# Minibinder swaps against a Chytriomycetaceae Impact protein

The target is an Impact N-terminal domain-containing protein from Chytriomycetaceae.

Target sequence: MEDELVALESIYGPLFSYDSLSGRYSVDLPDHGLRIVFWADEAQYPSLSAPALRLELLSRWRWRSRSAHEELVASLNALFVPENVVLFDCIDFVQQNGTRFTESDSTDSSSTDAQTVPAPTHFNIPIHSGQTLTDRKSRFQAHIARASCLEHVHSVVAEIKQLPRVASSTHVMVAYRFKSGDSNRDDDGEGGAGDRMLHLLERMNQTDIVAVVVRWYGGIQLGPDRFKDITGVLKTLIENTPDF

Starting binder: GAEEILREILEALGIDEEPEDPEAMERLLLRVLRKLFERQIENKGDPEKRALYHEYYRAAYALWMEVRRARQ

The predicted pose of the binder on its target:
Amino acid sequence: MEDELVALESIYGPLFSYDSLSGRYSVDLPDHGLRIVFWADEAQYPSLSAPALRLELLSRWRWRSRSAHEELVASLNALFVPENVVLFDCIDFVQQNGTRFTESDSTDSSSTDAQTVPAPTHFNIPIHSGQTLTDRKSRFQAHIARASCLEHVHSVVAEIKQLPRVASSTHVMVAYRFKSGDSNRDDDGEGGAGDRMLHLLERMNQTDIVAVVVRWYGGIQLGPDRFKDITGVLKTLIENTPDF
Amino acid sequence: GAEEILREILEALGIDEEPEDPEAMERLLLRVLRKLFERQIENKGDPEKRALYHEYYRAAYALWMEVRRARQ
Repeated sequence: MEDELVALESIYGPLFSYDSLSGRYSVDLPDHGLRIVFWADEAQYPSLSAPALRLELLSRWRWRSRSAHEELVASLNALFVPENVVLFDCIDFVQQNGTRFTESDSTDSSSTDAQTVPAPTHFNIPIHSGQTLTDRKSRFQAHIARASCLEHVHSVVAEIKQLPRVASSTHVMVAYRFKSGDSNRDDDGEGGAGDRMLHLLERMNQTDIVAVVVRWYGGIQLGPDRFKDITGVLKTLIENTPDF
Repeated sequence: GAEEILREILEALGIDEEPEDPEAMERLLLRVLRKLFERQIENKGDPEKRALYHEYYRAAYALWMEVRRARQ
């Protein structure tokens, strides 16, 4: 299991952290109020005994009982196989069962401390939306907004995901490009889409922009034609929106 | 088999992709894993869907490990 770290970083993103000097890494599971901390020391990892795990409560969470911490640790240790790393299995166990062991101090069990999980700050940023394109039962729709920092991008994407029709979508693809030179993209499972969106923004000399394309998969594979649809709806929206 | 399970997962996620080599397959499976994790969270109020996405999540991880091991 030499490459579990690649999987953990890919799955958990900002909830995952790793310090190669100390060998310390952690995954935050805010829905359960827990942080799981592991150590990978060259001399101790993979270990001959149960992994060096520590469970930390996130702010405003508590153990449901005096034995809950010990019971969860025992359950995780039961997953351990000597000299194998089973980090995925341990994290998955907490994802499926953690709320049996912890509770929020508030009566709102869905509440998380905003300081322990990056939550989008709402910025009242105007979002421009294009016409929907239908191709072989798939549907594509572009959105653009002004954004000059990641907090703006997260706010815009969160707002788009709250639209009723977007809840049933299969992919929400994002690209952004700031005047500062910072740029990135997220394919959301539509491999290659983000790079093509970012390239389009570059060709159109667009900065301080976040672009989103939503796809509703129609059951018929489009293959490479999907990229024409994705870039086409985005290009048309940019061309038709004043001040972009 | 493994090919049938992967096809089922990709269709459920609406993923329109055909990886051409094992490296592309590894990268696809990592994106699949992230998507399945997100679907479990999005469906926490629907136990049958959450369980289905969790079953897919475990299967996708096993497939990813098999592809990774075969490349070594």

All structures and outcomes here are computed, not measured by experiment.

## Design 1

Relative to the starting baseline, p.Leu33Phe and p.Trp64Asn make a much poorer predicted binder. No reliable pose emerges. In the baseline, Leu33 in binder helix 2 rests on target Ile11, and Trp64 in helix 3 covers target Asp3 and Ala7. Crowding at 33 or lost nonpolar surface at 64 could be responsible.

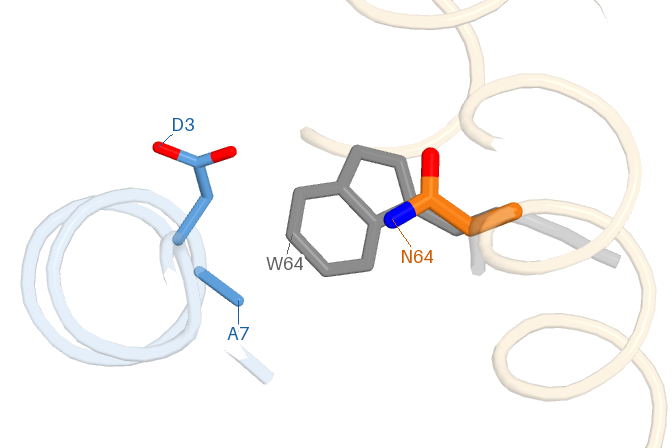
Close-up of p.Trp64Asn laid onto the earlier pose by target Asp3 and Ala7, with the old side chain gray, the new one orange and target residues blue. In every panel, a dashed line is a polar contact in that particular model; the description keeps to bonds found in a majority of the models.

## Design 2

With p.Glu17Ser, p.Leu33Val and p.Arg58Trp, the binder is expected to bind far less readily. The model cannot place it confidently. Binder Glu17 only grazes the target, so likelier causes are the shorter reach toward target Ile11 and the removal of helix 3's salt bridges from Arg58 to target Asp89 and Asp92.

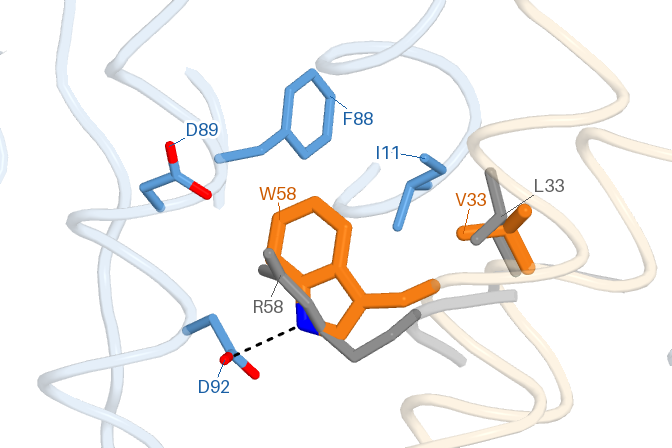
Swaps p.Arg58Trp and p.Leu33Val, with target Ile11, Phe88, Asp89 and Asp92.

## Design 3

Once p.Leu33Ile and p.Tyr61Arg are introduced, the predicted interaction weakens. Binder Ile33 still meets target Ile11, and Arg61 keeps contact with target Phe88 while pairing with Asp89. However, binder Arg58 loses that same aspartate, so the salt bridge merely moves. Binder Phe37 and Tyr57 also each lose a nonpolar contact.

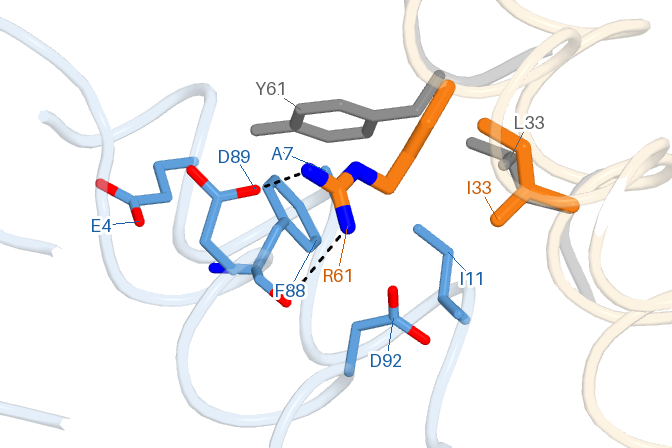
Swaps p.Tyr61Arg and p.Leu33Ile, with target Glu4, Ala7, Ile11, Phe88, Asp89 and Asp92.

## Design 4

Together, p.Gly14Ser, p.Arg39Ile and p.Trp64Ile make the binder bind much worse in the model. Its pose is unresolved. In the baseline, the binder's loop residue Gly14 makes a backbone hydrogen bond to target His171, while Arg39 is peripheral. Losing the ring at 64 is one plausible cause.

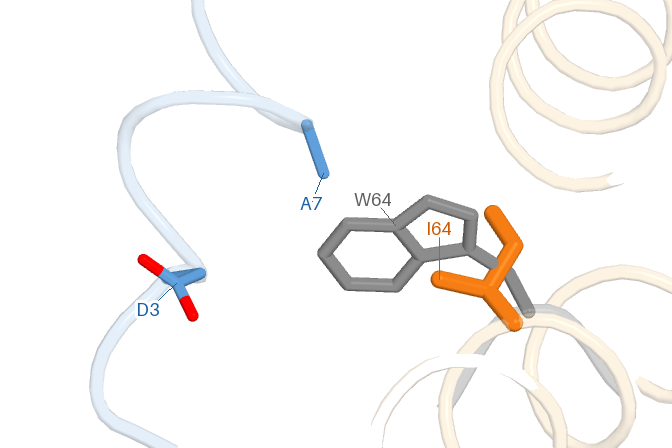
Swap p.Trp64Ile laid onto the earlier pose, with target Asp3 and Ala7.

## Design 5

In the p.Leu30Val, p.Phe37Ser and p.Gln40Tyr variant, the predicted hold is far weaker. No dependable pose remains to separate these helix 2 swaps. They alter the binder's packing on target Ala7 and Ser10 (Leu30), its packing on Ile11, Tyr12 and Gln95 (Phe37), and its hydrogen bond to Gln96 (Gln40).

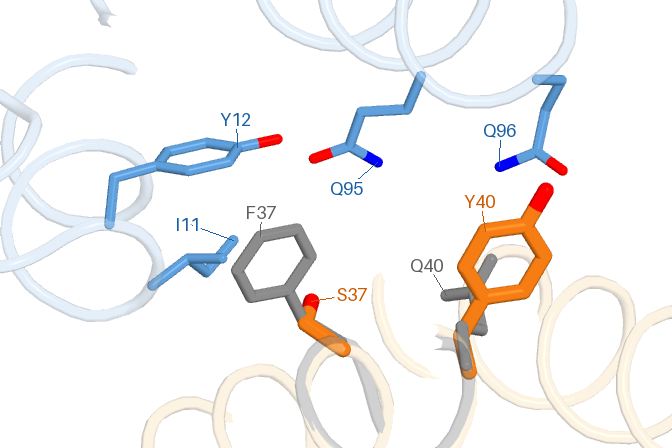
Swaps p.Phe37Ser and p.Gln40Tyr laid onto the earlier pose, with target Ile11, Tyr12, Gln95 and Gln96.

## Design 6

Relative to the baseline, p.Ala24Glu and p.Tyr57Phe make a better predicted binder. Binder position 24 has no stable target contact. In helix 3, Phe57 gives up the hydrogen bond to target Tyr12, keeps Ile11 and Phe88, and adds packing on Asp92. This site may prefer a wholly nonpolar side chain. Both swaps enter the baseline.

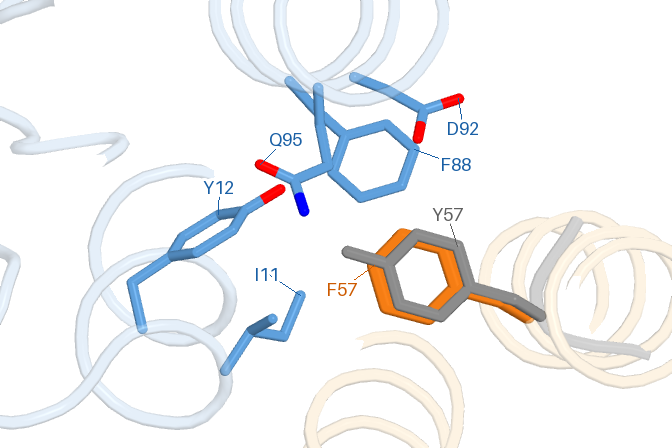
Swap p.Tyr57Phe, with target Ile11, Tyr12, Phe88, Asp92 and Gln95.

## Design 7

With p.Phe37Tyr and p.Trp64Phe, the binder is predicted to bind more readily. Binder Tyr37 retains target Ile11, Tyr12 and Gln95 but leaves Leu15. Phe64 keeps target Val6 and Ala7 and releases Asp3, against which binder Met65 now packs. The smaller ring may fit this target helix better, though neither swap is isolated. Both carry forward.

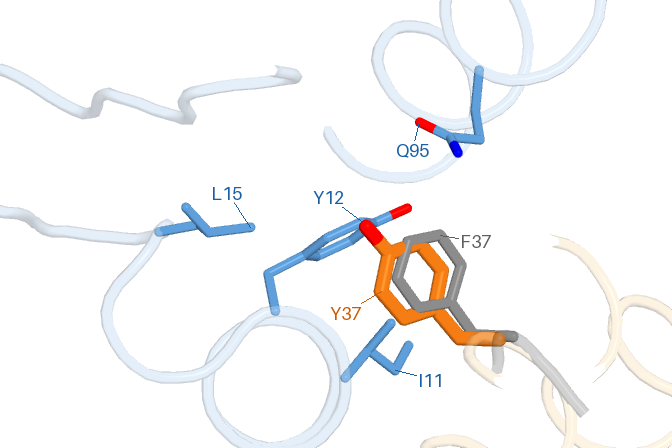
Swap p.Phe37Tyr, with target Ile11, Tyr12, Leu15 and Gln95.

## Design 8

Once p.Ile15Lys, p.Glu17Arg and p.His54Tyr are introduced, the modelled interaction weakens sharply. Binder Tyr54 preserves the histidine's contacts with target Asp92 and Gln96. Yet the pose shifts, parting binder Gly14 from target His171 and binder Asp16 from target Arg215. Added positive charge around Asp16 may suit this arginine-bearing patch poorly.

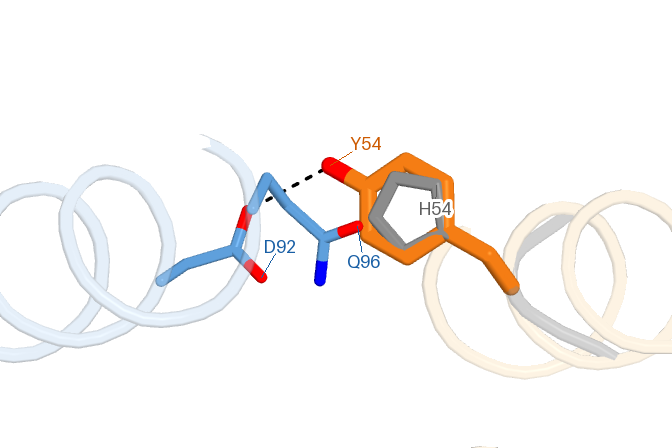
Swap p.His54Tyr, with the old binder laid onto the new pose, by target Asp92 and Gln96.

## Design 9

Adding p.Ile15Phe and p.Arg68Glu makes predicted binding much worse. Binder Phe15 gains packing on target His171 and Gly189. In binder helix 3, however, Glu68 replaces a salt bridge to target Asp3 with a close approach of like charges, which probably outweighs that gain.

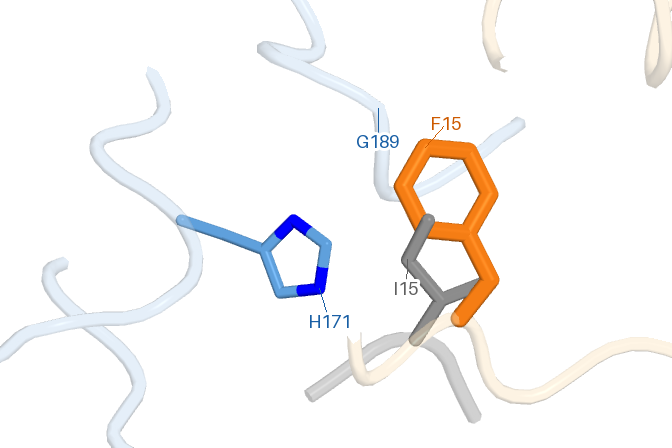
Swap p.Ile15Phe, with target His171 and Gly189.

## Design 10

In the p.Lys49Arg, p.Phe57Leu and p.Gln72Arg variant, the computed hold is stronger. Binder position 49 stays off the interface, and Leu57 maintains packing on target Ile11 and Phe88 without a ring. At the binder's C-terminus, Arg72 turns a hydrogen bond to target Asp3 into a salt bridge, a plausible contributor. Binder Tyr37 also gains a hydrogen bond to target Gln95. All three swaps join the baseline.

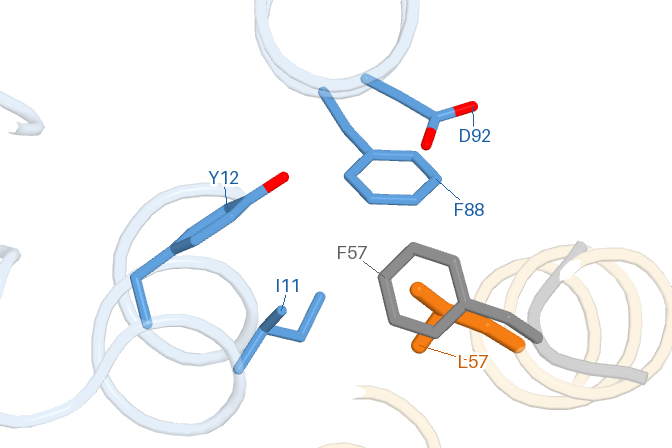
Swap p.Phe57Leu, with target Ile11, Tyr12, Phe88 and Asp92.

## Design 11

Relative to the baseline, p.Leu33Arg and p.Leu57Ile make a far poorer predicted binder. No convincing pose forms. Both binder leucines pack on target Ile11, so a charge at 33 probably disturbs this nonpolar patch. Isoleucine's different branching at 57 may also matter.

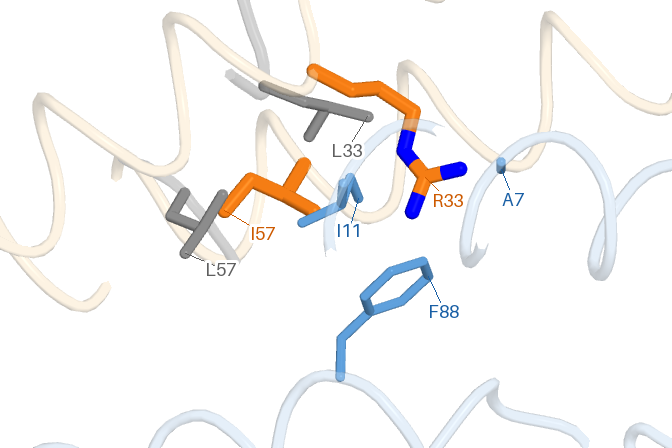
Swaps p.Leu33Arg and p.Leu57Ile, with target Ala7, Ile11 and Phe88.

## Design 12

With p.Arg58Tyr and p.Met65Gly, the binder is expected to bind much less readily. Binder Tyr58 gains hydrogen bonds to target Asp89 and the Val85 backbone but forfeits both salt bridges. Gly65 abandons target Asp3 and Glu4 and may loosen helix 3. The pose shifts, and the binder loop loses target His171 and Arg215.

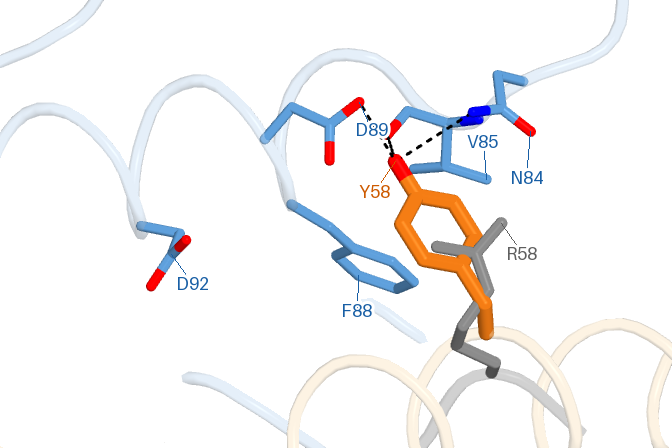
Swap p.Arg58Tyr, with target Asn84, Val85, Phe88, Asp89 and Asp92.

## Design 13

Once p.Ile15Leu, p.Leu30Ile and p.Arg34Leu are introduced, the predicted interaction weakens greatly. Binder Ile30 keeps target Ser10 but loses Val6, while Leu34 trades packing on Ser10 for a backbone hydrogen bond. The binder shifts, and its Asp16 leaves target Arg215 and Gln221. Helix 2 packing may help position that loop.

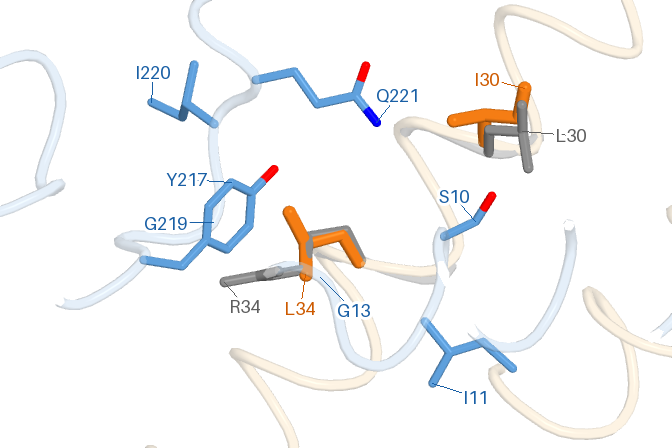
Swaps p.Arg34Leu and p.Leu30Ile, with the old binder laid onto the new pose, by target Ser10, Ile11, Gly13, Tyr217 and Gln221.

## Design 14

Combined, p.Leu13His, p.Ile15Gln and p.Arg34Ala make the binder bind worse in the model. In a shifted pose, His13 of binder helix 1 hydrogen-bonds to target Ser168 and packs on Trp216. Binder Gln15 has no lasting contact, and Ala34 scarcely reaches target Ser10. The new contacts apparently cannot offset the loop's loss of target His171 and Arg215.

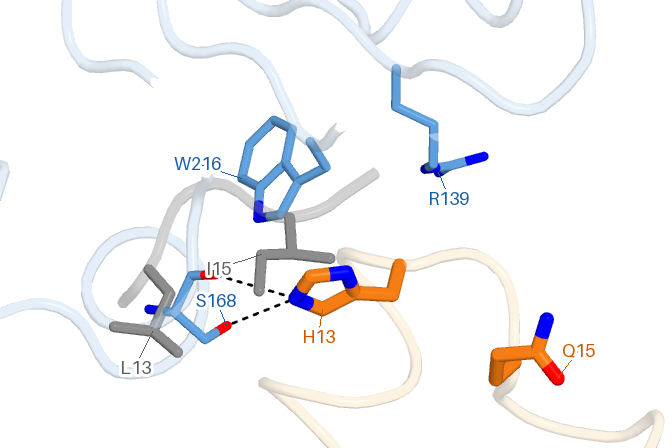
Swaps p.Leu13His and p.Ile15Gln, with the old binder laid onto the new pose, by target Arg139, Ser168 and Trp216.

## Design 15

In the p.Gly14Ser, p.Glu17Asp and p.Tyr37Asn variant, the predicted hold is about unchanged. Binder Asn37 loses target Tyr12 but keeps Ile11 packing and the Gln95 hydrogen bond, and adds a bond to the Ile11 backbone. That may compensate for hydrogen bonds lost at binder positions 14, 16 and 17. Binder Asp16 still pairs with target Arg215. The baseline stands.

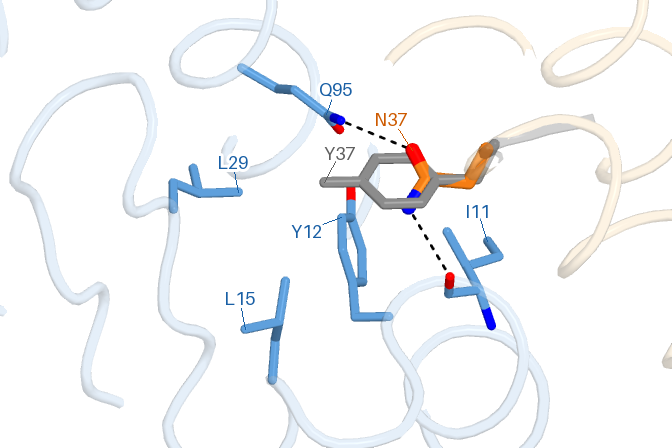
Swap p.Tyr37Asn, with target Ile11, Tyr12, Leu15, Leu29 and Gln95.

## Design 16

Relative to the baseline, p.Arg34Tyr and p.Leu57Glu make a much poorer predicted binder. Binder Tyr34 packs on target Ile11 instead of Ser10. Glu57 loses target Ile11 and Phe88 and brings negative charge close to Asp92, a likely double penalty. The binder loop again loses target His171 and Arg215.

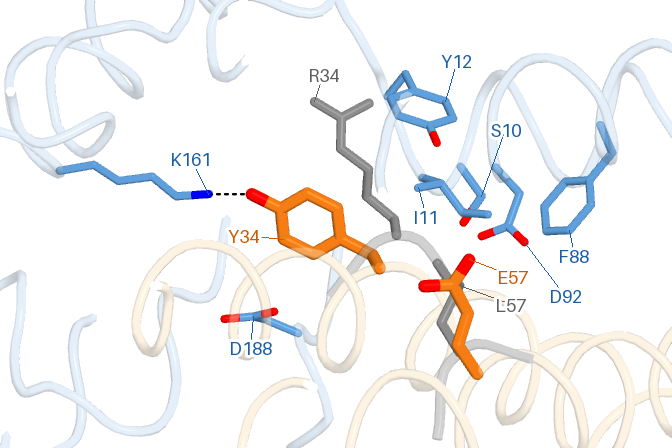
Swaps p.Arg34Tyr and p.Leu57Glu, with target Ser10, Ile11, Tyr12, Phe88, Asp92, Lys161 and Asp188.

## Design 17

With p.Leu57Tyr, p.Phe64Trp and p.Arg72Gln, the binder is predicted to bind far less readily. All three restore starting residues. Binder Tyr57 regains its hydrogen bond to target Tyr12 and Trp64 its packing on target Asp3, but Gln72 reduces the Asp3 salt bridge to a hydrogen bond. Binder Leu33 and Arg58 also lose packing. These changes only partly explain so large a drop.

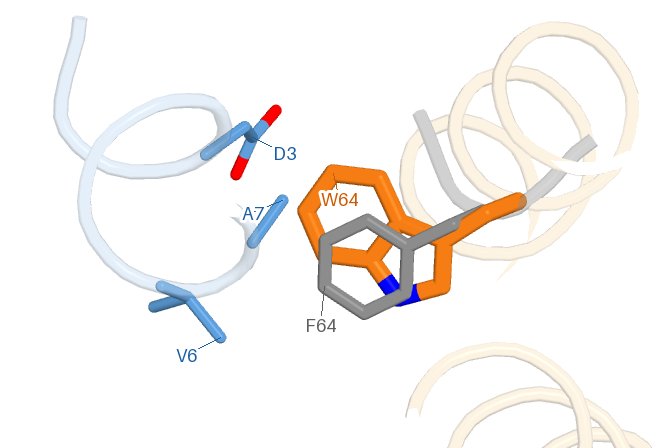
Swap p.Phe64Trp, with target Asp3, Val6 and Ala7.

## Design 18

Once p.Arg34Leu and p.Arg58His are introduced, the modelled interaction weakens sharply. Binder Leu34 only brushes target Ser10 and Ile11. His58 keeps target Phe88 and hydrogen-bonds to Asp92 but, being shorter and mostly neutral, forms neither salt bridge. Binder Asp16 also loses target Gly223 and Arg226.

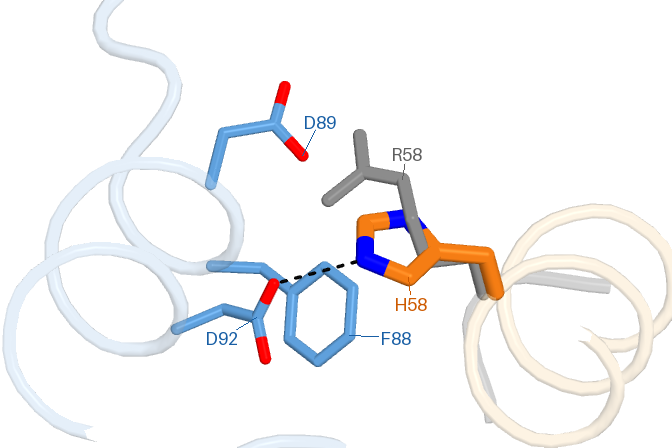
Swap p.Arg58His, with target Phe88, Asp89 and Asp92.

## What the predictions favor

Design 10 is best overall, with a confidently modelled interface and far better predicted binding than the start. It carries p.Ala24Glu, p.Phe37Tyr, p.Lys49Arg, p.Tyr57Leu, p.Trp64Phe and p.Gln72Arg.

Final binder: GAEEILREILEALGIDEEPEDPEEMERLLLRVLRKLYERQIENKGDPERRALYHEYLRAAYALFMEVRRARR

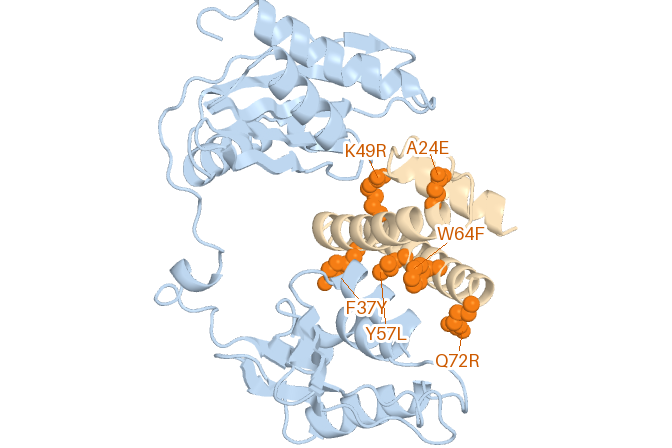
The final complex, with the target pale blue, the binder pale orange and side chains that differ from the start as orange spheres.

Every design combines swaps, so preferences at single positions are inferences. The predictions favor nonpolar cover for target Val6, Ala7, Ile11 and Phe88, supplied by binder Leu30, Leu33, Leu57, Tyr61 and Phe64. Binder position 37 accommodates tyrosine or asparagine, both able to touch target Ile11 and hydrogen-bond to Gln95.

Around that core, they favor complementary charges: binder Arg58 for target Asp89 and Asp92, binder Arg68 and Arg72 for target Asp3, and binder Asp16 for target Arg215. Every modelled pose that loses the Asp16 pairing fares worse, whereas some neighboring hydrogen bonds appear dispensable.

The predictions disfavor charge at binder positions 33 and 57, an acid at 68, and nonaromatic residues at 64. Every design replacing binder Ile15, Leu33, Arg34 or Arg58 also fares worse, even when it makes new contacts.